Engineer: Which surface does this minibinder cover on its target, a SET domain-containing protein?
Target sequence: MKYKPLPFYLTIKQSEVHGLGLFSLTEIPKDTTIGMTHIEIENDLIRTPLGGFINHADKSNCVKKKHNNKWFLKTNEDIKANQELTLTYDLYKP
Starting binder: SELERLIKQLRKLLRFAKDDSIDYVNLIFGIMKEYALWNGDEKAVERIQKIHDKVKEEFEKEGKLNYEYAEKAVDEGIEIIKKVPNKKYNLYH

Backbone model:
């Protein structure tokens, strides 16, 4: 089974916010778990490609949800087709 | 440098790879392709994908992860990304 860094309903394209961004190709209902953004190993928080393409917004449409040593991306509202997905990053991290 | 820190993370992920799963190897190769994609090097993305496909084929064929084979594949991918100048990739958002 081949690794797919993004779910099929997401794409990467130029963002108005910063560089590349993560965009939905379809509508996504609120409270949808999309995939893993980070995994913590030996006190090192390692970012996945999903986590690397999603941009920051102060009022984001997605949230991170922690489960053990992993963080997952989840929609916090209904997402429209062609809408950029965003996450609020912790400002105290480097 | 950002790339040096990235490489350290990739090697850490590899140390945690288990022989009954390809998941960490898939993550490592995903991250290397992400680095190349951010920097617009489509040839690097393709080369890394071919290496990744070979290690997945070996895993499926053997029914387990050959760590030595995976390590060589990761090293090859790392040598590719070392030749991709970092212009747009950042390790932290």
């Amino acid at each position: 089974m081949k690794y797919k860094p993004l779910p099929f309903y997401l794409t990467i394209k130029q963002s108005e916010v910063h560089g590349l961004g993560l965009f939905s190709l379809t509508e996504i209902p609120k409270d949808t778990t999309i995939g893993m953004t980070h995994i913590e190993i030996e006190n090192d928080l390692i970012r996945t490609p999903l986590g690397g393409f999603i941009n920051h917004a102060d009022k984001s449409n997605c949230v991170k949800k922690k489960h053990n040593n992993k963080w997952f991306l989840k929609t916090n509202e209904d997402i429209k087709a062609n809408q950029e997905l965003t996450l609020t990053y912790d400002l105290y991290k480097p | 440098s950002e790339l040096e820190r990235l490489i350290k993370q990739l090697r850490k992920l590899l140390r945690f790879a288990k022989d009954d799963s390809i998941d960490y190897v898939n993550l490592i190769f995903g991250i290397m392709k992400e680095y190349a994609l951010w920097n617009g090097d489509e040839k690097a993305v393709e080369r890394i994908q071919k290496i990744h496909d070979k290690v997945k084929e070996e895993f499926e064929k053997e029914g387990k992860l050959n760590y030595e084979y995976a390590e060589k594949a990761v090293d090859e991918g790392i040598e590719i990304i070392k030749k991709v100048p970092n212009k747009k990739y950042n390790l932290y958002h």

Analyst: The binder's first helix lies across a strand region carrying the target's Ile41, Glu42, Asp44 and Ile46. Its second helix spans the target's Tyr3, Pro49 and Phe53, and its tail reaches Arg47. All structures and binding changes here are computed, and none is measured in a lab.

Engineer: Binder Arg15 forms a salt bridge with target Glu42. How would you describe the impact of Arg15Asn?

Analyst: Negligible, the prediction says. The bridge disappears, while binder Asp23 picks up target Tyr3. That charge pair seems dispensable, and Arg15 stays.

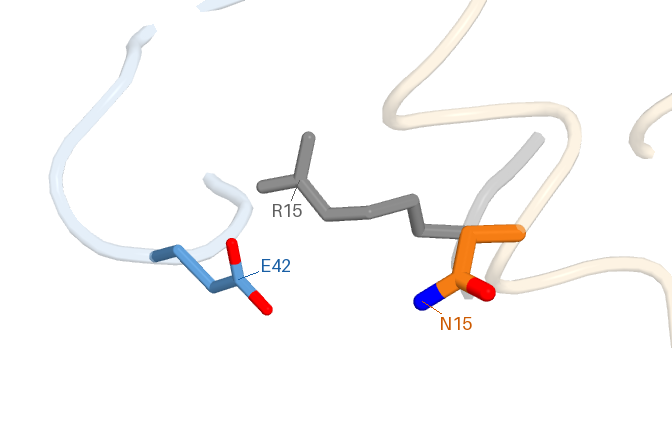
Arg15Asn near target Glu42, with the old side chain gray, the new one orange and target residues blue. Here and below, any dashes link polar atoms that lie close in one sampled model; some don't hold up in repeat predictions, and the text doesn't count them.

Engineer: Binder Asn26 rests against target Tyr3. In which direction does Asn26Tyr push binding?

Analyst: Nowhere, as modelled. The tyrosine finds no lasting partner, so its extra bulk apparently goes unused. Asn26 remains.

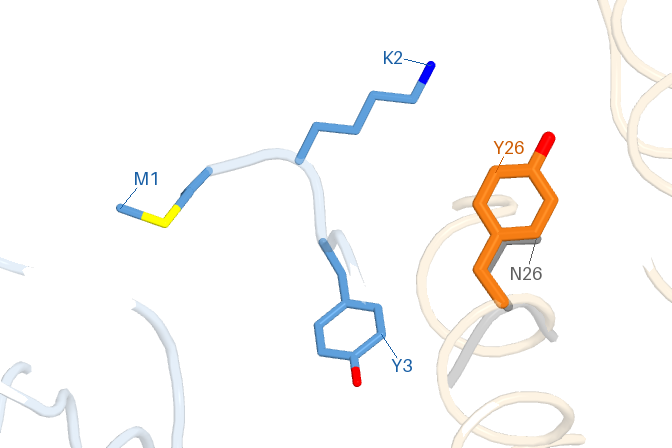
Asn26Tyr beside target Met1, Lys2 and Tyr3.

Engineer: Binder Gly30 only grazes target Tyr3 and Pro49. What does Gly30Phe do to affinity?

Analyst: It lowers predicted affinity. The ring meets target Pro5 and Pro49, but probably crowds a spot where the helix needs to lie close. Glycine is retained.

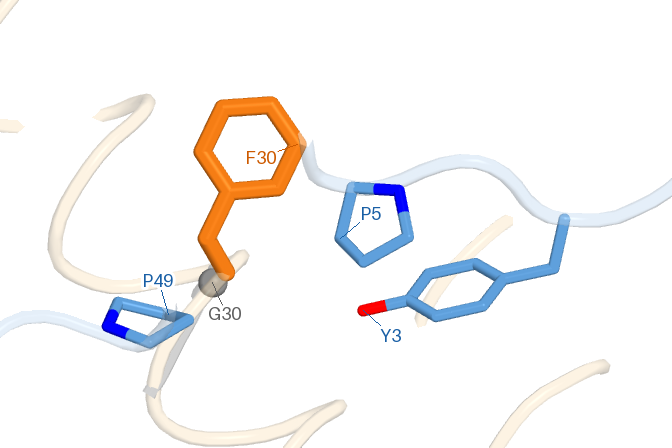
Gly30Phe among target Tyr3, Pro5 and Pro49.

Engineer: Binder Lys12 lies against target Ile41 and Glu42 and pairs with Asp44. Does Lys12Asn make a better or worse binder?

Analyst: Neither; the predictions are comparable. Asparagine loses the salt bridge and just brushes Ile41 and Glu42, suggesting another expendable charge pair. Lys12 stays.

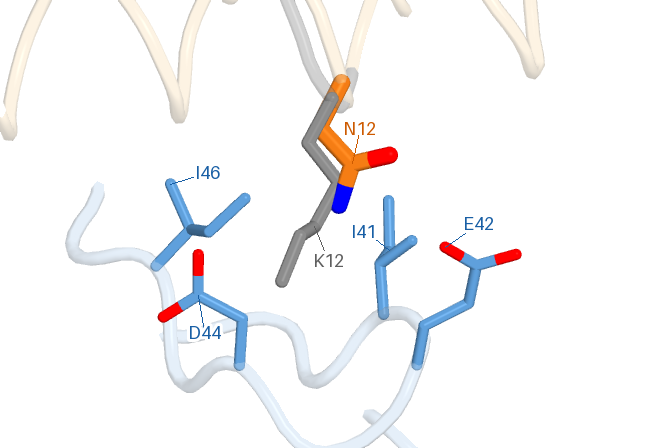
Lys12Asn with target Ile41, Glu42, Asp44 and Ile46.

Engineer: Binder Gln9 hydrogen-bonds to target Asp44 and touches Ile46. What is the impact of Gln9Lys?

Analyst: Negative, by prediction, so it is dropped. Lysine forms a salt bridge with Asp44 and a hydrogen bond to the backbone of target Leu45. Those contacts look favorable and don't explain the loss.

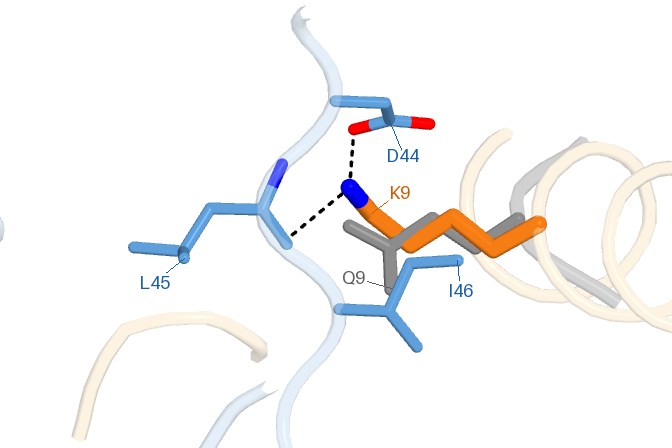
Gln9Lys facing target Asp44, Leu45 and Ile46.

Engineer: Binder Leu27 sits against target Thr48. Which way does Leu27Ile move binding?

Analyst: Downward, in the model. Isoleucine meets target Tyr3 and Met36 instead, and the binder settles differently, losing its Gln9 bond to Asp44 and its Glu34 bridge to Arg47. Branching next to the backbone may fit poorly here, and leucine stays.

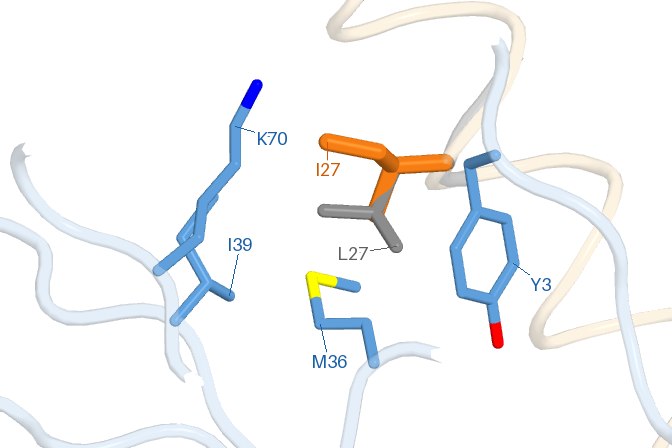
Leu27Ile near target Tyr3, Met36, Ile39 and Lys70, with the old binder overlaid on the new pose.

Engineer: Binder Trp38 covers target Gly19, Leu20 and Phe53. What does Trp38Tyr do to affinity?

Analyst: Nothing meaningful; computed affinity holds steady. Tyrosine keeps Leu20 and Phe53 and hydrogen-bonds to the backbone of target Gly52, perhaps compensating for its smaller ring. The working design is unchanged.

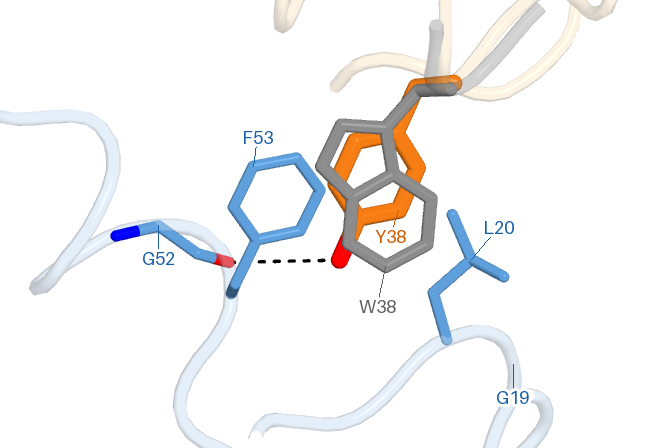
Trp38Tyr with target Gly19, Leu20, Gly52 and Phe53.

Engineer: In the binder's tail, Tyr89 hydrogen-bonds to target Arg47. Is the binder better or worse with Tyr89His?

Analyst: It is expected to be comparable. That bond goes, as does the one from binder Asn90's backbone, while binder His93 now touches Arg47. The tail seems able to rearrange at little cost. Tyrosine stays.

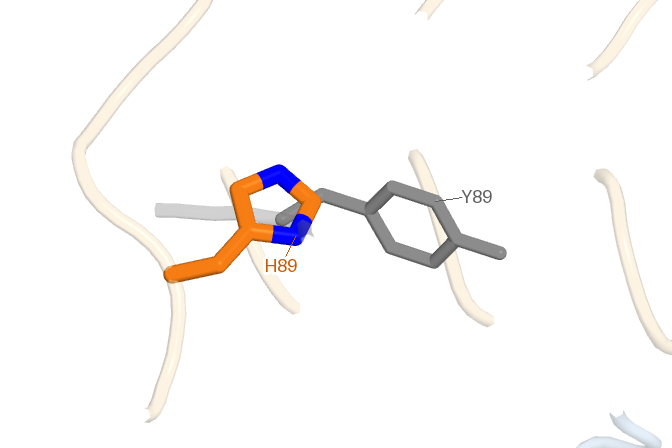
Tyr89His, with the old binder overlaid on the new pose and no target residue close enough to draw.

Engineer: Binder Glu34 forms a salt bridge with target Arg47 and touches Pro49 and Phe53. How would you describe the effect of Glu34Val?

Analyst: Negative, the model suggests. Valine contacts target Tyr3, Pro49 and Phe53 but cannot pair with the arginine, and binder Leu37 loses Phe53. The charge probably matters, and Glu34 is kept.

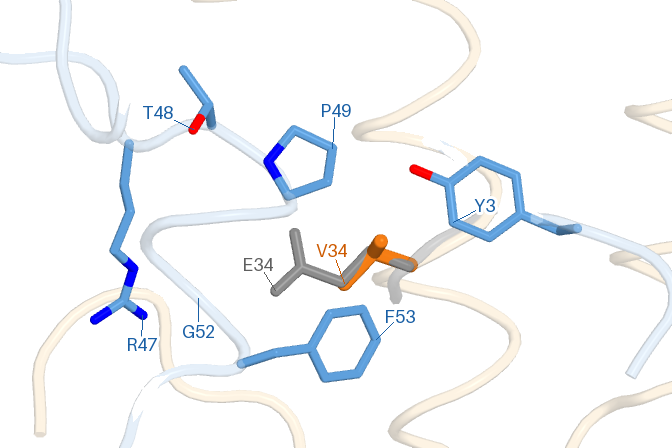
Glu34Val amid target Tyr3, Arg47, Pro49 and Phe53.

Engineer: The binder's last residue, His93, leans on the target's Tyr89. Where does His93Asn push binding?

Analyst: Upward, by prediction. Asparagine keeps that contact and adds hydrogen bonds to target His38 and the Gly51 backbone. Its compact amide can both donate and accept, which likely helps anchor the tail. It joins the working design.

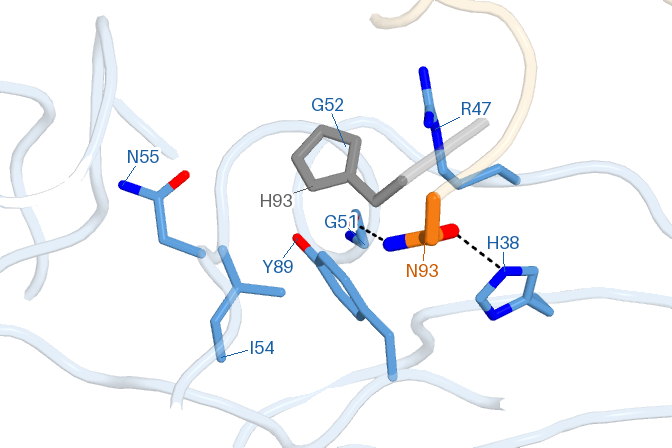
His93Asn near target His38, Gly51 and Tyr89.

Engineer: Back at binder Trp38, over target Gly19, Leu20 and Phe53, what does Trp38Phe do to affinity?

Analyst: It lowers modelled affinity and is set aside. Phenylalanine touches target Leu20, Gly52 and Phe53, but binder Glu34 and Asn90 lose their links to Arg47. Unlike tyrosine, it has no polar tip to make up for the smaller ring, which may be the difference.

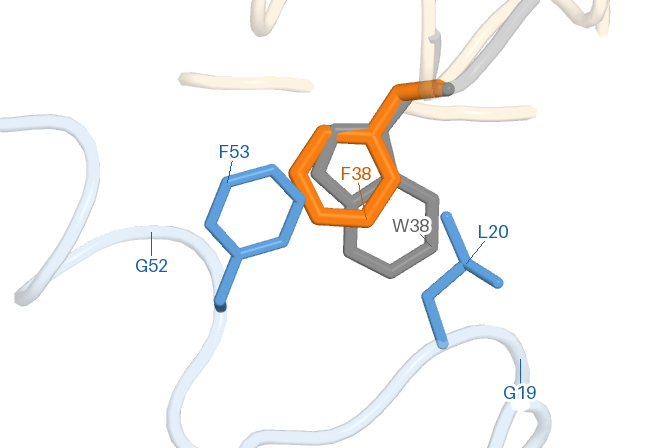
Trp38Phe against target Gly19, Leu20, Gly52 and Phe53.

Engineer: Lys56, in the binder's third helix, has no regular contact with the target. Does Lys56Glu give a better or worse binder?

Analyst: A better one, as predicted, and it carries forward. Glu56 only skims target Lys2, but binder Glu60 now forms a salt bridge with that lysine, and binder Asn26 bonds to the Tyr3 backbone. Swapping positive for negative plausibly draws the target's N-terminus closer.

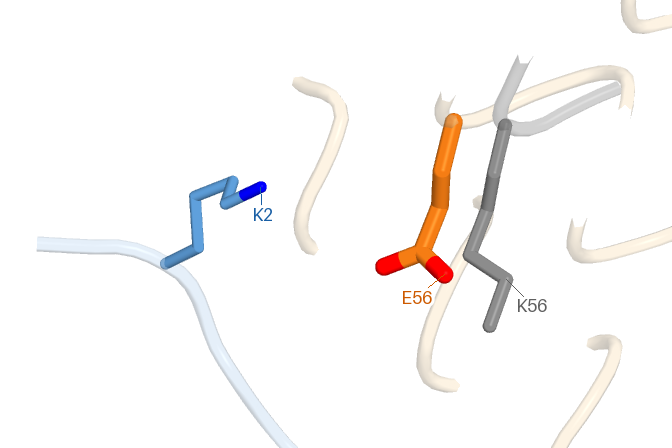
Lys56Glu near target Lys2.

Engineer: So binder Asn26 now both touches target Tyr3 and bonds to its backbone. What is the impact of Asn26Asp?

Analyst: Negative in this prediction, so asparagine stays. Aspartate merely grazes target Pro5, and binder Asp23 also loses its hold on Tyr3. Losing the amide's hydrogen donor may loosen this patch in the current design.

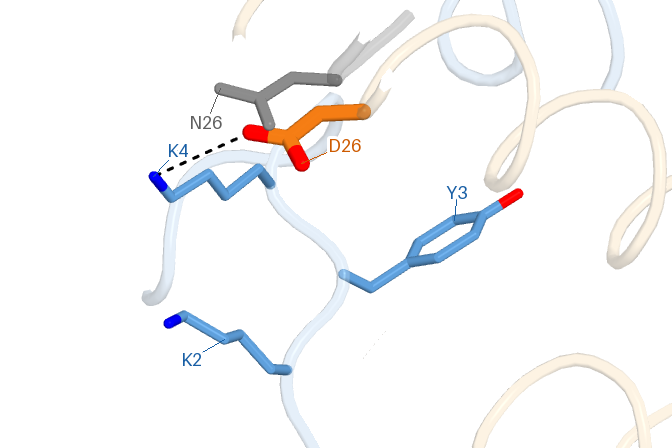
Asn26Asp beside target Lys2, Tyr3 and Lys4.

Engineer: Binder Trp38 still lies over target Gly19, Leu20 and Phe53. In which direction does Trp38Lys take binding?

Analyst: Upward, the model says, despite putting a positive charge near target Arg47. Lysine keeps Phe53 and hydrogen-bonds to the Gly52 backbone. A polar tip seems useful, as with tyrosine, and a flexible chain may place it more easily. Lys38 enters the working design.

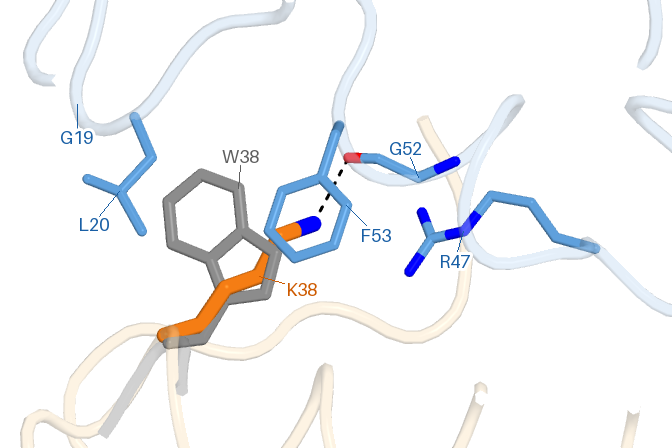
Trp38Lys with target Leu20, Arg47, Gly52 and Phe53.

Engineer: Binder Glu34 still pairs with target Arg47 and touches Phe53. What does Glu34Ile do to affinity?

Analyst: It lowers predicted affinity sharply. Isoleucine contacts target Pro49 and Phe53, but the salt bridge is gone and binder Leu37 again loses Phe53. As with valine, hydrophobic contact seems a poor substitute for the charge. Glutamate stays.

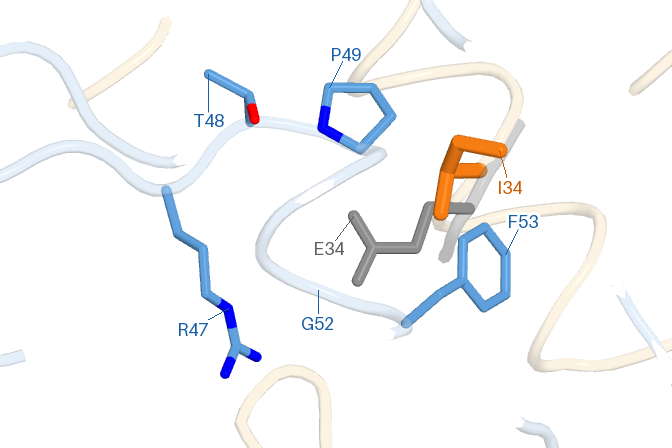
Glu34Ile among target Arg47, Pro49 and Phe53.

Engineer: Binder Asn26 still bonds to the backbone of target Tyr3. With Lys38 present, does Asn26Asp make the binder better or worse?

Analyst: Neither; this time the predictions are similar. Aspartate just brushes target Lys4 and Pro5, but binder Gly30's backbone bonds to Tyr3, and binder Lys12 gains links to target Ile41 and Glu42. These may offset the lost bond, so its value seems to depend on context. Asn26 remains.

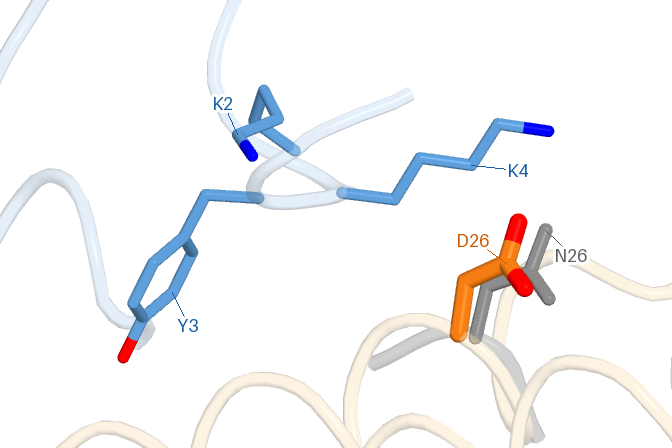
Asn26Asp in the Lys38 design, beside target Lys2, Tyr3 and Lys4.

Engineer: Binder Leu27 now touches both target Tyr3 and Thr48. How would you describe the impact of Leu27Met?

Analyst: Negligible, as computed. Methionine keeps both contacts and adds target Met36. Like leucine, it is unbranched next to the backbone, which may be why it fits where isoleucine struggles. Leu27 is kept.

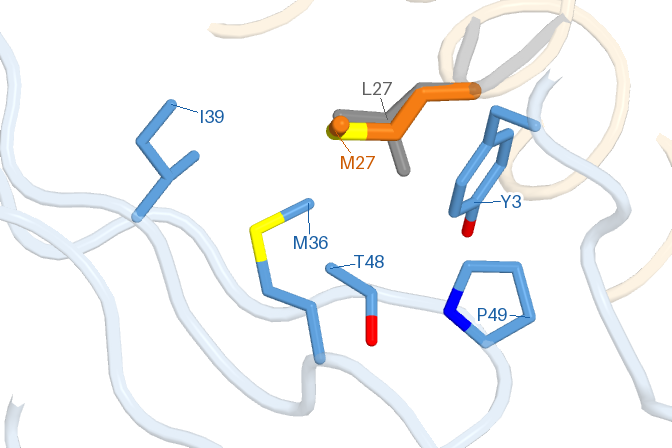
Leu27Met with target Tyr3, Met36 and Thr48.

Engineer: Binder Gly30 lightly brushes target Pro5 and Pro49. Which way does Gly30Leu push binding?

Analyst: Steeply downward, by prediction. Leucine presses against both prolines, and its backbone bonds to target Tyr3. As with phenylalanine, the likely problem is too little room. Glycine stays.

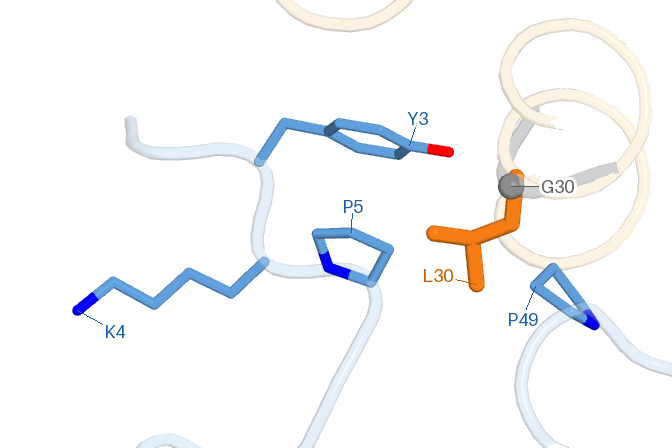
Gly30Leu near target Tyr3, Pro5 and Pro49.

Engineer: Which design comes out best overall?

Analyst: The one carrying Trp38Lys/Lys56Glu/His93Asn. It is predicted to bind far better than the starting binder, with a confidently modelled interface.
Final binder: SELERLIKQLRKLLRFAKDDSIDYVNLIFGIMKEYALKNGDEKAVERIQKIHDKVEEEFEKEGKLNYEYAEKAVDEGIEIIKKVPNKKYNLYN

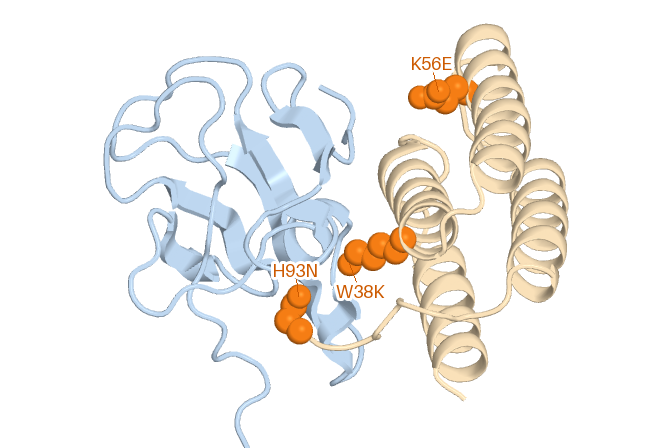
The final complex, target pale blue and binder pale orange, with side chains that differ from the start as orange spheres.

Engineer: What does this target want from a binder?

Analyst: Along the binder's second helix, the predictions favor glutamate at 34 facing target Arg47, glycine at 30 beside the target's prolines, and leucine or methionine at 27. At binder position 38 they favor lysine, which lies against target Phe53 and bonds to the Gly52 backbone. They also favor a negative charge at binder position 56, near target Lys2, and asparagine at 93, by target Gly51.

In the binder's first helix, Gln9 is preferred to lysine, while the salt bridges from Lys12 and Arg15 each look optional. Leu13, Phe16, Tyr24, Ile31 and Leu37 supply the binder's hydrophobic contacts, though none is varied here. The predictions argue against bulk at binder position 30, valine or isoleucine at 34, isoleucine at 27 and phenylalanine at 38, and aspartate at 26 is neutral at best.